# Substitutions in a minibinder against an actinomycete peroxiredoxin

The surface this minibinder covers on a peroxiredoxin from Actinomycetes combines helices and loops. A nonpolar patch of proline, valine and phenylalanine lies among polar and charged residues, including several arginines. The 70-residue binder meets it with β-strands and their connecting loops.

Target sequence: MTATPADSAPSITLAAPPRPRSMAPELTVDLVGGGRWSLSEQQPAAFTMIVFYRGLHCPVCRNQLAAIRDSADELARLGVEPIGISAENQERAERIRDDWNLSELPLGYNLPLETMREWGLFVSTAAGDNEPEVFPEPATFLVDGEHRIYYASLTSMPFGRPQLAELLGGIDFVTSNDYPARGDS

Starting binder: GFRFVRYDGDDYTMYFIFDDDDDEDDYDDSNALASLFYYYGYLMVEINNVIYRVQNEEEAEEIVERYLAQ

In silico complex, binder last:
């Protein structure tokens, strides 16, 4: 008589993103230009827009962050305060600011792996390019002034990010109509 | 025609595509019609948030022309 191995196999618990309406997980990162940035200290009129991105190796990330930079007036009008956050070290994050002309956009760096997991981000290891050892795949969150998650969009690859113009239109609608967060069950 | 303005990042080379008639003072990435870059060994053009794989600059120009024509 032999026992099957399946009965003794450990359960695997997969990370899940925080649900809308729940309190956002802790998020504190170093900020390009000096100091630290902490989500719990932010008081946006509508939302903090957190854009987790892959890093300096990613031209699609460059185009996404450039679009956010170029939408600064509309974001301000909507009460949205953006930040781009990567796992890059200080030197590479400063190169992102300089090479991508992002001096007007807050850039957080040194995102810890534990924090990536708490936010439910897809995480990649280097695939032979000049990629960081460990980095998050793209995700966008909106967090309200009470530090609750309002919106989450995550992708497991460089592509499939929200189109900014559509997202801004959605933000305008939900803030103008006091529309409740959904996706919380 | 079109003009390709090169931008060198550490991990990739990227070009921004402008109309040949544009003033050189307008060569800012926010004014570009499209971008062209290698990513994971594939040449790609991005225009209006849509990415196409292309074989060369001529194919990228054909895509840009289609968008400009309507």

All structures and outcomes here are computed rather than measured, so real binding may differ. Each mutant is made from the baseline, the best design so far, and compared with it.

## Mutant 1: p.Asp11Glu

Binder loop residue Asp11 forms a salt bridge with target Arg92 and rests against Asn130. Lengthening it to glutamate is expected to leave affinity about the same. Glu11 keeps the bridge and touches target Leu56 in place of Asn130, apparently an even trade. The starting design remains the baseline.

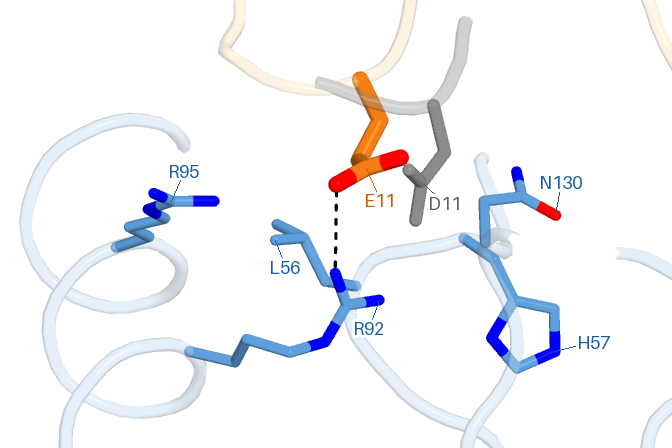
Close-up of p.Asp11Glu, with the old side chain gray, the new one orange, and target residues including Leu56, Arg92 and Asn130 blue. These views use one predicted model apiece and draw its polar contacts as dashes; a bond that most other predictions lack is treated as absent in the text.

## Mutant 2: p.Tyr40His

Tyr40, in a binder loop, lies against target Glu131 and hydrogen-bonds to it. Predicted affinity hardly moves with histidine, so tyrosine stays. His40 finds no lasting partner, and binder Tyr39 loses contact with target Arg54 and Pro59, suggesting that these interactions contribute little here.

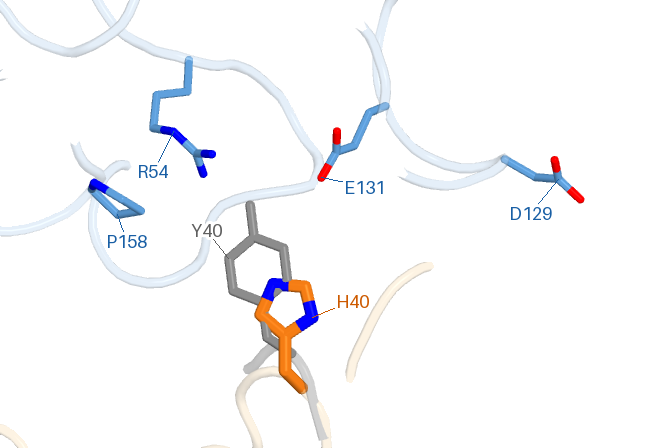
The p.Tyr40His substitution with target Arg54, Glu131 and Pro158.

## Mutant 3: p.Met14His

On the binder's second strand, Met14 sits against target Pro59 and Arg62. Histidine is expected to be neutral for affinity and is not kept. It preserves that packing and hydrogen-bonds to target Asn63, but binder Asp29 loses its salt bridge to Arg62, perhaps cancelling the gain.

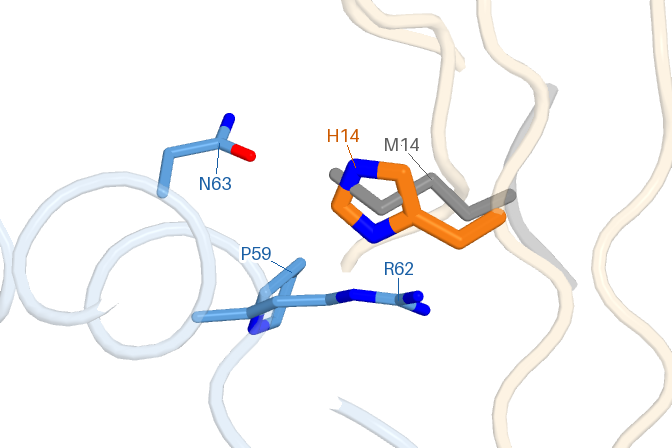
The p.Met14His substitution with target Pro59, Arg62 and Asn63.

## Mutant 4: p.Glu46Ser

Glu46, on the binder's fourth strand, touches and hydrogen-bonds to target Asn63. With serine, expected affinity is similar, and the baseline stands. The short side chain scarcely reaches Asn63, so the glutamate's bond seems dispensable in this setting.

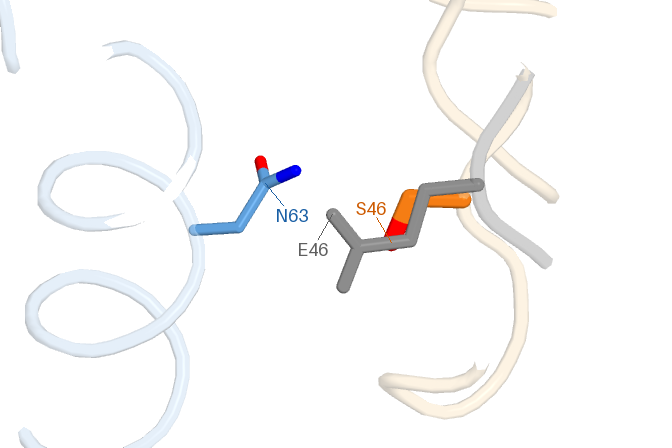
The p.Glu46Ser substitution with target Asn63.

## Mutant 5: p.Asp10Tyr + p.Ser30His + p.Tyr39Leu

In the binder's loops, Asp10 pairs with target Arg95 near the like-charged Asp99, and Ser30 grazes target Arg69 and Asp70. Tyr39, on the third strand, hydrogen-bonds to target Arg54 and covers Pro59, Pro158 and Phe159.

No appreciable affinity change is expected, and the set is dropped. Tyr10 contacts target Leu56 and Arg95 and forms a backbone hydrogen bond to Asp99. His30 only brushes Asp70, while Leu39 keeps the nonpolar contacts. Relief of charge repulsion may offset the lost salt bridge and Arg54 bond.

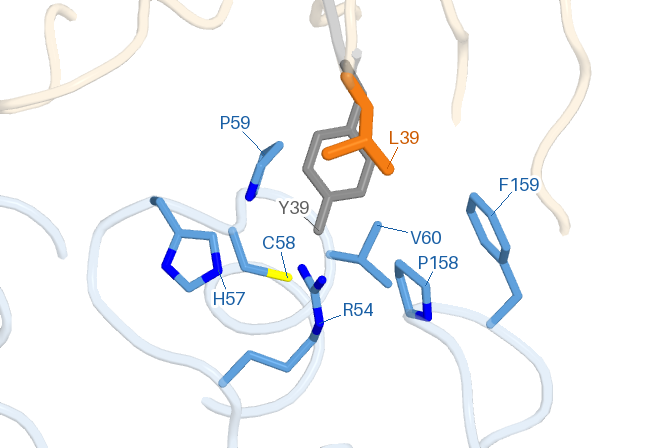
The p.Tyr39Leu substitution with target Arg54, Pro59, Pro158 and Phe159.

## Mutant 6: p.Asn49Glu

Binder loop residue Asn49 leans on target Gln163. Glutamate here is expected to enhance affinity, and this mutant becomes the baseline. Glu49 also reaches target Leu164 and hydrogen-bonds to its backbone. The longer side chain probably lets the carboxylate meet a backbone NH group, anchoring the loop.

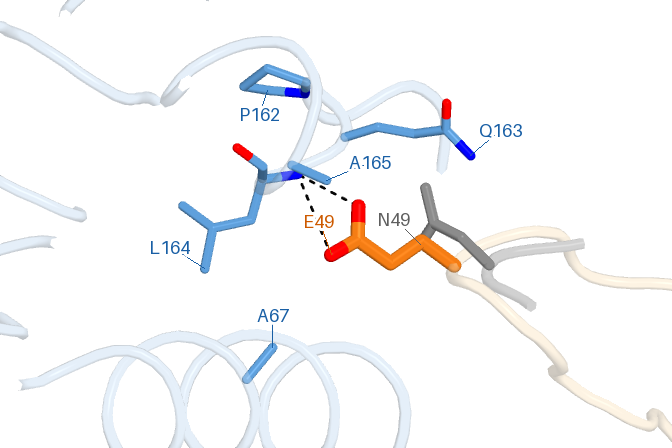
The p.Asn49Glu substitution with target Gln163, Leu164 and Ala165.

## Mutant 7: p.Asp11Glu

In the new baseline, binder Asp11 forms salt bridges with target Arg92 and Arg95. Glutamate again leaves predicted affinity essentially unchanged and is not adopted. It retains the bridges and adds contact with target Leu56, His57 and Asn130, so extra contacts alone need not mean a gain.

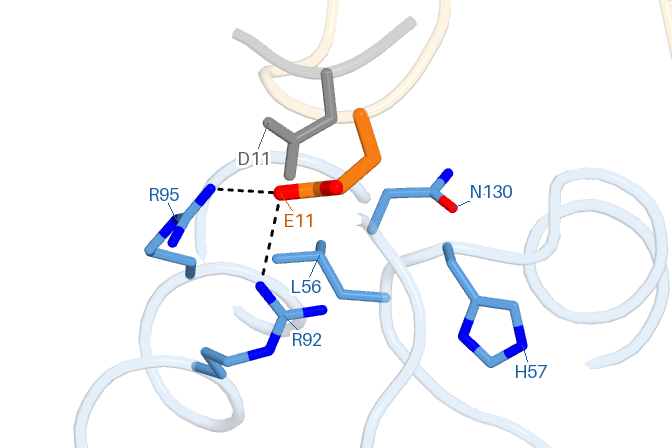
The p.Asp11Glu substitution with target Leu56, His57, Arg92 and Arg95.

## Mutant 8: p.Asp11Glu + p.Ser30Trp + p.Glu46Gln

Binder Asp11 pairs with target Arg92 and Arg95, Ser30 skims target Arg69 and Asp70, and Glu46 bonds to target Asn63. Together, the substitutions are expected to reduce affinity and are discarded.

Glu11 touches target Leu56 and His57 but loses the Arg95 bridge, Trp30 lies against Arg69, and Gln46 keeps the Asn63 bond. Binder Asp10 also comes near target Asp99. Poorer charge pairing may be responsible, though no single substitution can be blamed.

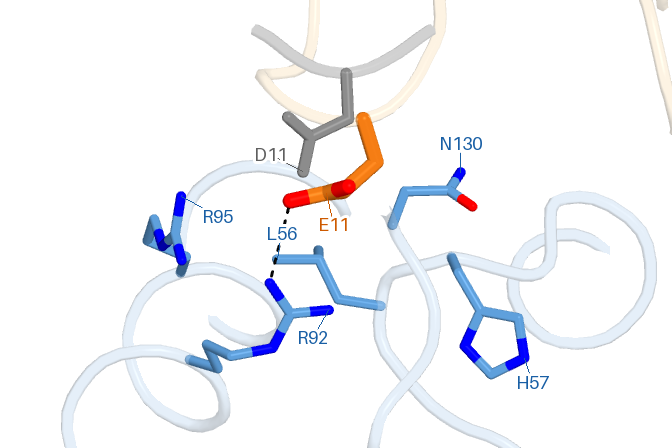
The p.Asp11Glu substitution with target His57, Arg92 and Arg95.

## Mutant 9: p.Tyr7Leu + p.Asp11Glu + p.Ser35Thr

Binder loop residue Tyr7 now only grazes target Arg62, while Asp11 pairs with target Arg92 and Arg95. Ser35, on the third strand, hydrogen-bonds to target Asn63. Enhanced affinity is expected from this combination, and all three substitutions enter the baseline.

Leu7 has no persistent contact, Glu11 keeps the bridges and touches target Leu56, and Thr35 adds packing to its Asn63 bond. Elsewhere, binder Asp8 pairs with target Arg62, and binder Ser30 hydrogen-bonds to target Arg69 and Asp70. Threonine's extra methyl group may help, but this mutant does not isolate it.

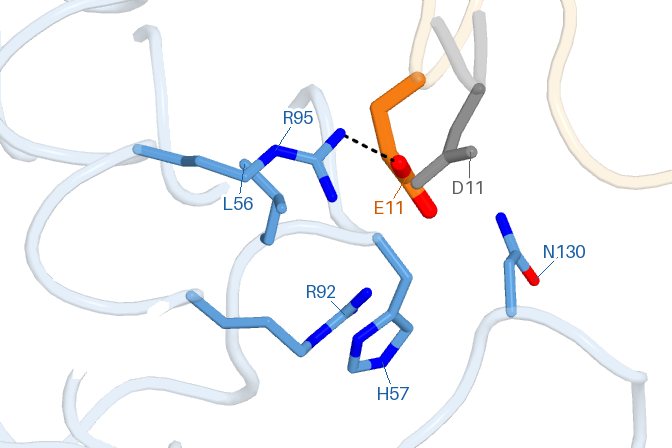
The p.Asp11Glu substitution with target Leu56, Arg92 and Arg95.

## Mutant 10: p.Asp8Glu

Asp8, in a binder loop, lies against target Arg62 in a salt bridge. Expected affinity holds steady with glutamate, and the baseline is retained. Glu8 makes no stable target contact, which suggests that the bridge matters little.

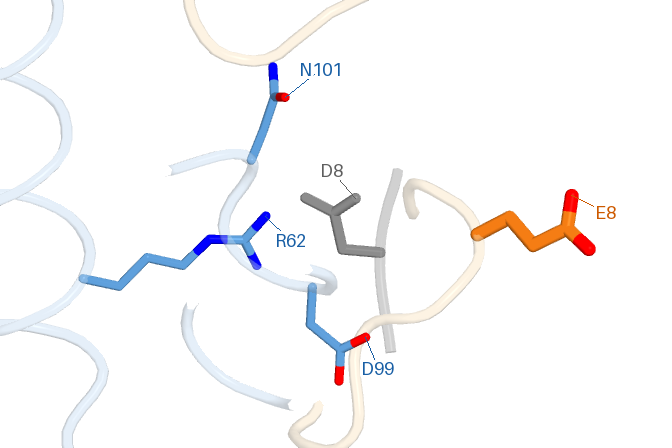
The p.Asp8Glu substitution with target Arg62, Asp99 and Asn101.

## Mutant 11: p.Met44Phe

Met44, on the binder's fourth strand, rests on target Phe159. Phenylalanine is expected to enhance affinity and is carried forward. Phe44 keeps the same partner, while binder Tyr39 gains contact with target Cys58 and Val60, and binder Tyr40 hydrogen-bonds to target Arg54. A rigid aromatic ring plausibly fits Phe159 better and helps seat the neighboring strand.

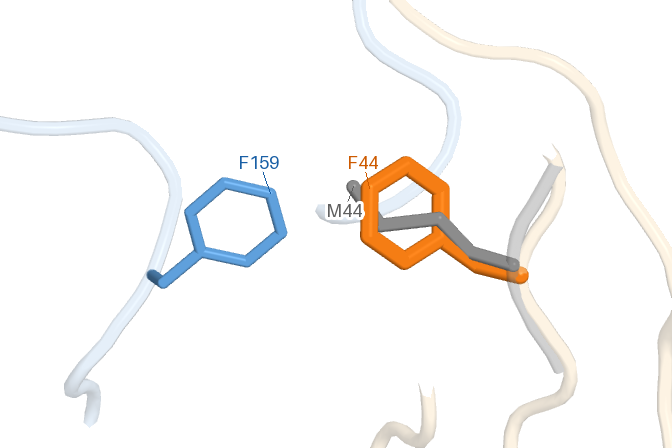
The p.Met44Phe substitution with target Phe159.

## Mutant 12: p.Phe16Val + p.Phe44Pro

Phe16, on the binder's second strand, contacts target Arg62, and Phe44 meets target Phe159. This pair is expected to reduce affinity sharply and is rejected. The binder cannot be placed reliably, so there are no new contacts to interpret. Proline, lacking a backbone NH, may disrupt the sheet, and losing the aromatic rings could add to the damage.

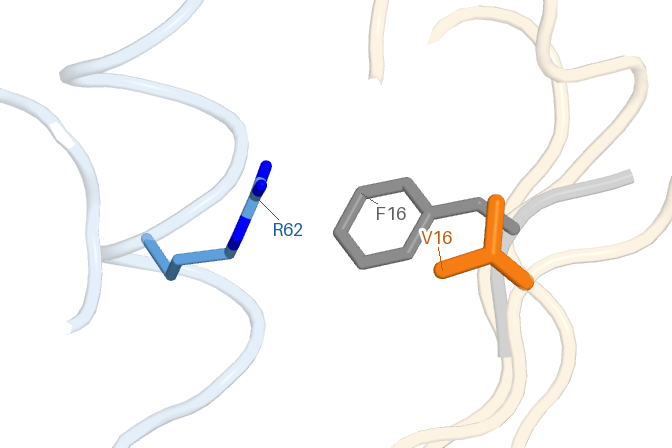
The p.Phe16Val substitution with target Arg62.

## Mutant 13: p.Asp29Asn + p.Glu46Asp + p.Ile51Glu

Binder loop residue Asp29 pairs with target Arg69, and Glu46 bonds to target Asn63. Ile51, on the fifth strand, covers target Val60 and Phe159. A large reduction in affinity is expected, so the baseline stays.

Asn29 hydrogen-bonds to Arg69 and touches target Arg62, Asp46 keeps the Asn63 bond, and Glu51 sits against isoleucine's former partners. The contacts that binder Tyr39 and Tyr40 gained with Phe44 disappear. Placing a charge on the nonpolar patch is a likely cost, as is the lost salt bridge.

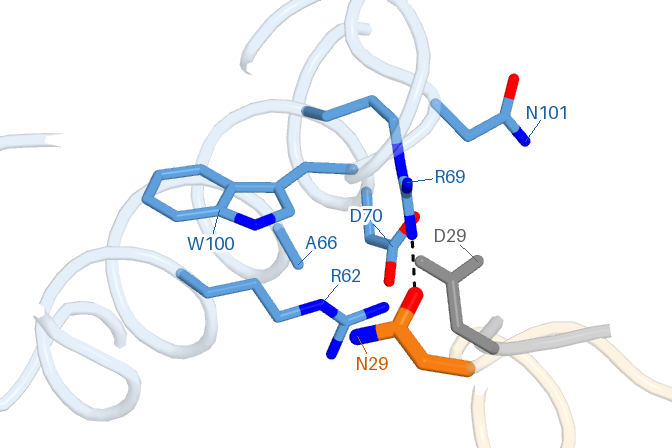
The p.Asp29Asn substitution with target Arg62, Arg69 and Asp70.

## Mutant 14: p.Asp29Leu + p.Phe37Asn

Binder Asp29 bridges to target Arg69, and Phe37, on the third strand, covers target Pro59 and Val60. Predicted affinity falls steeply, and neither substitution is kept. Leu29 has no steady partner, Asn37 hardly reaches target Pro59 and Asn63, and binder Tyr39 loses target Cys58, Val60 and Phe159. Lost nonpolar cover and lost charge pairing may both contribute.

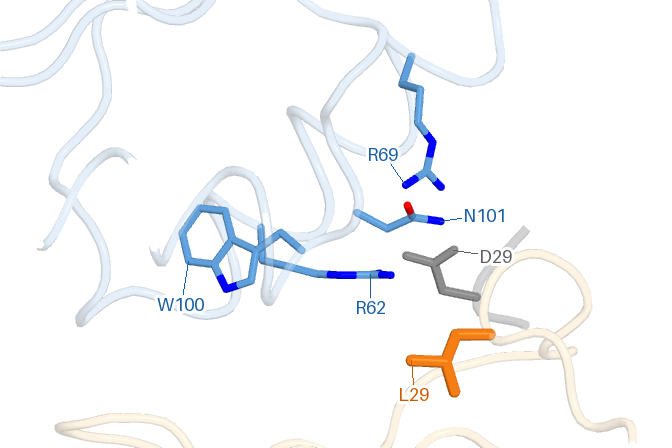
The p.Asp29Leu substitution with target Arg62 and Arg69.

## Mutant 15: p.Asp8Glu + p.Asp22Tyr

Binder Asp8 pairs with target Arg62, whereas loop residue Asp22 has no regular target contact. The double substitution is expected to enhance affinity and becomes the baseline. Glu8 merely brushes target Asp99, Tyr22 finds no partner, and binder Tyr40 loses its bond to target Glu131. The contacts do not explain the gain, although the earlier neutrality of p.Asp8Glu hints at a role for Tyr22.

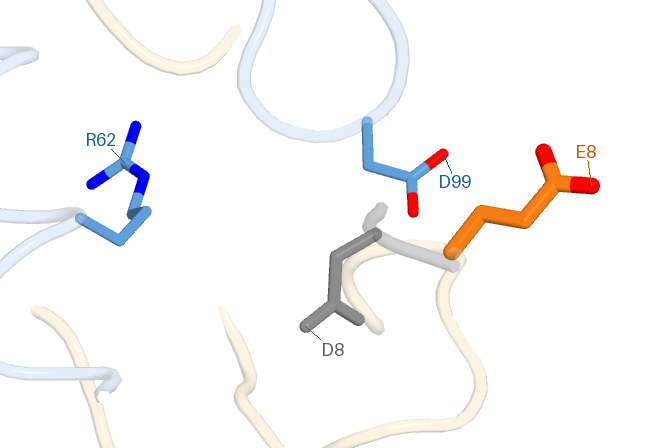
The p.Asp8Glu substitution with target Arg62 and Asp99.

## Mutant 16: p.Thr35Ser

Binder Thr35 both hydrogen-bonds to target Asn63 and presses against it. Returning to serine is expected to reduce affinity, so threonine stays. Ser35 keeps the bond without the packing, and binder Tyr40 switches its hydrogen bond from target Arg54 to Glu131. This isolated change supports a contribution from threonine's methyl group.

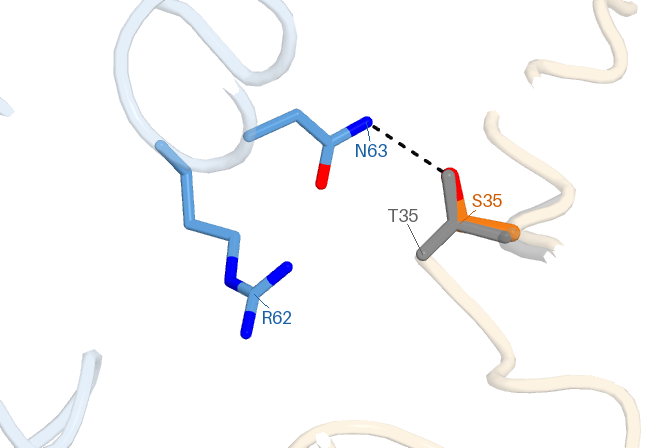
The p.Thr35Ser substitution with target Arg62 and Asn63.

## Mutant 17: p.Leu7Ala + p.Glu8Lys + p.Thr35Ile

In this baseline, binder Leu7 rests on target Arg62, Glu8 grazes target Asp99, and Thr35 bonds to target Asn63. Reduced affinity is expected, and the mutant is set aside.

Ala7 scarcely reaches Arg62, Lys8 touches Asp99 and makes a backbone hydrogen bond to Arg62, and Ile35 contacts Asn63 without bonding. Binder Glu11 loses its bridge to target Arg92, and binder Tyr12 and Phe16 lose packing against target Trp100 and Arg62, respectively. The missing hydroxyl at position 35 may matter, but the effects cannot be separated.

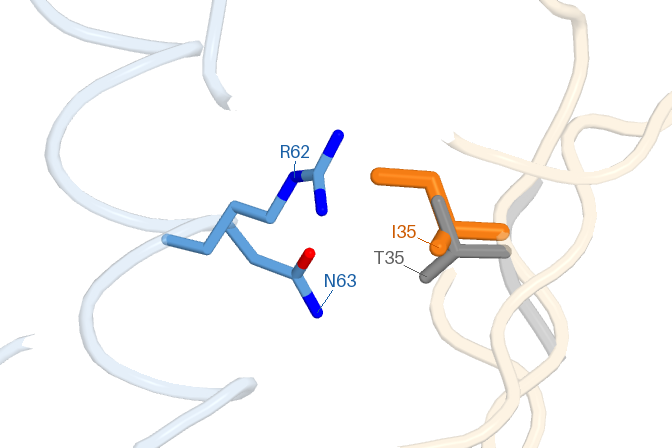
The p.Thr35Ile substitution with target Arg62 and Asn63.

## The best design

Mutant 15 is the best overall, with predicted affinity far above that of the starting binder. It carries p.Tyr7Leu + p.Asp8Glu + p.Asp11Glu + p.Asp22Tyr + p.Ser35Thr + p.Met44Phe + p.Asn49Glu.

Final binder: GFRFVRLEGDEYTMYFIFDDDYDEDDYDDSNALATLFYYYGYLFVEINEVIYRVQNEEEAEEIVERYLAQ

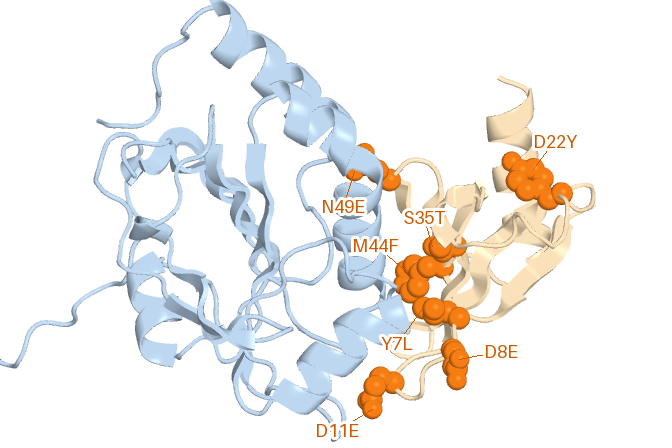
The whole final complex, with the target pale blue, the binder pale orange and the substituted side chains as orange spheres.

## What this target wants from a binder

The predictions favor aromatic and aliphatic side chains over target Pro59, Val60 and Phe159, supplied by binder Phe37, Tyr39, Phe44 and Ile51. Phenylalanine is preferred to methionine at position 44.

Around that patch, they favor glutamate at binder position 49, reaching the backbone of target Leu164, and threonine at 35, offering target Asn63 both a hydroxyl and packing. Acidic residues at binder positions 11 and 29 meet the target's arginines, with aspartate and glutamate about equal at 11. Binder Leu7, Met14 and Phe16 lie against target Arg62, and binder Tyr12 against target Trp100.

The predictions argue against proline in the fourth strand, polar or charged residues at binder positions 37 and 51, shrinking Phe16, and removing the charge of Asp29. Each of these warnings comes from combined substitutions, so their individual costs remain uncertain.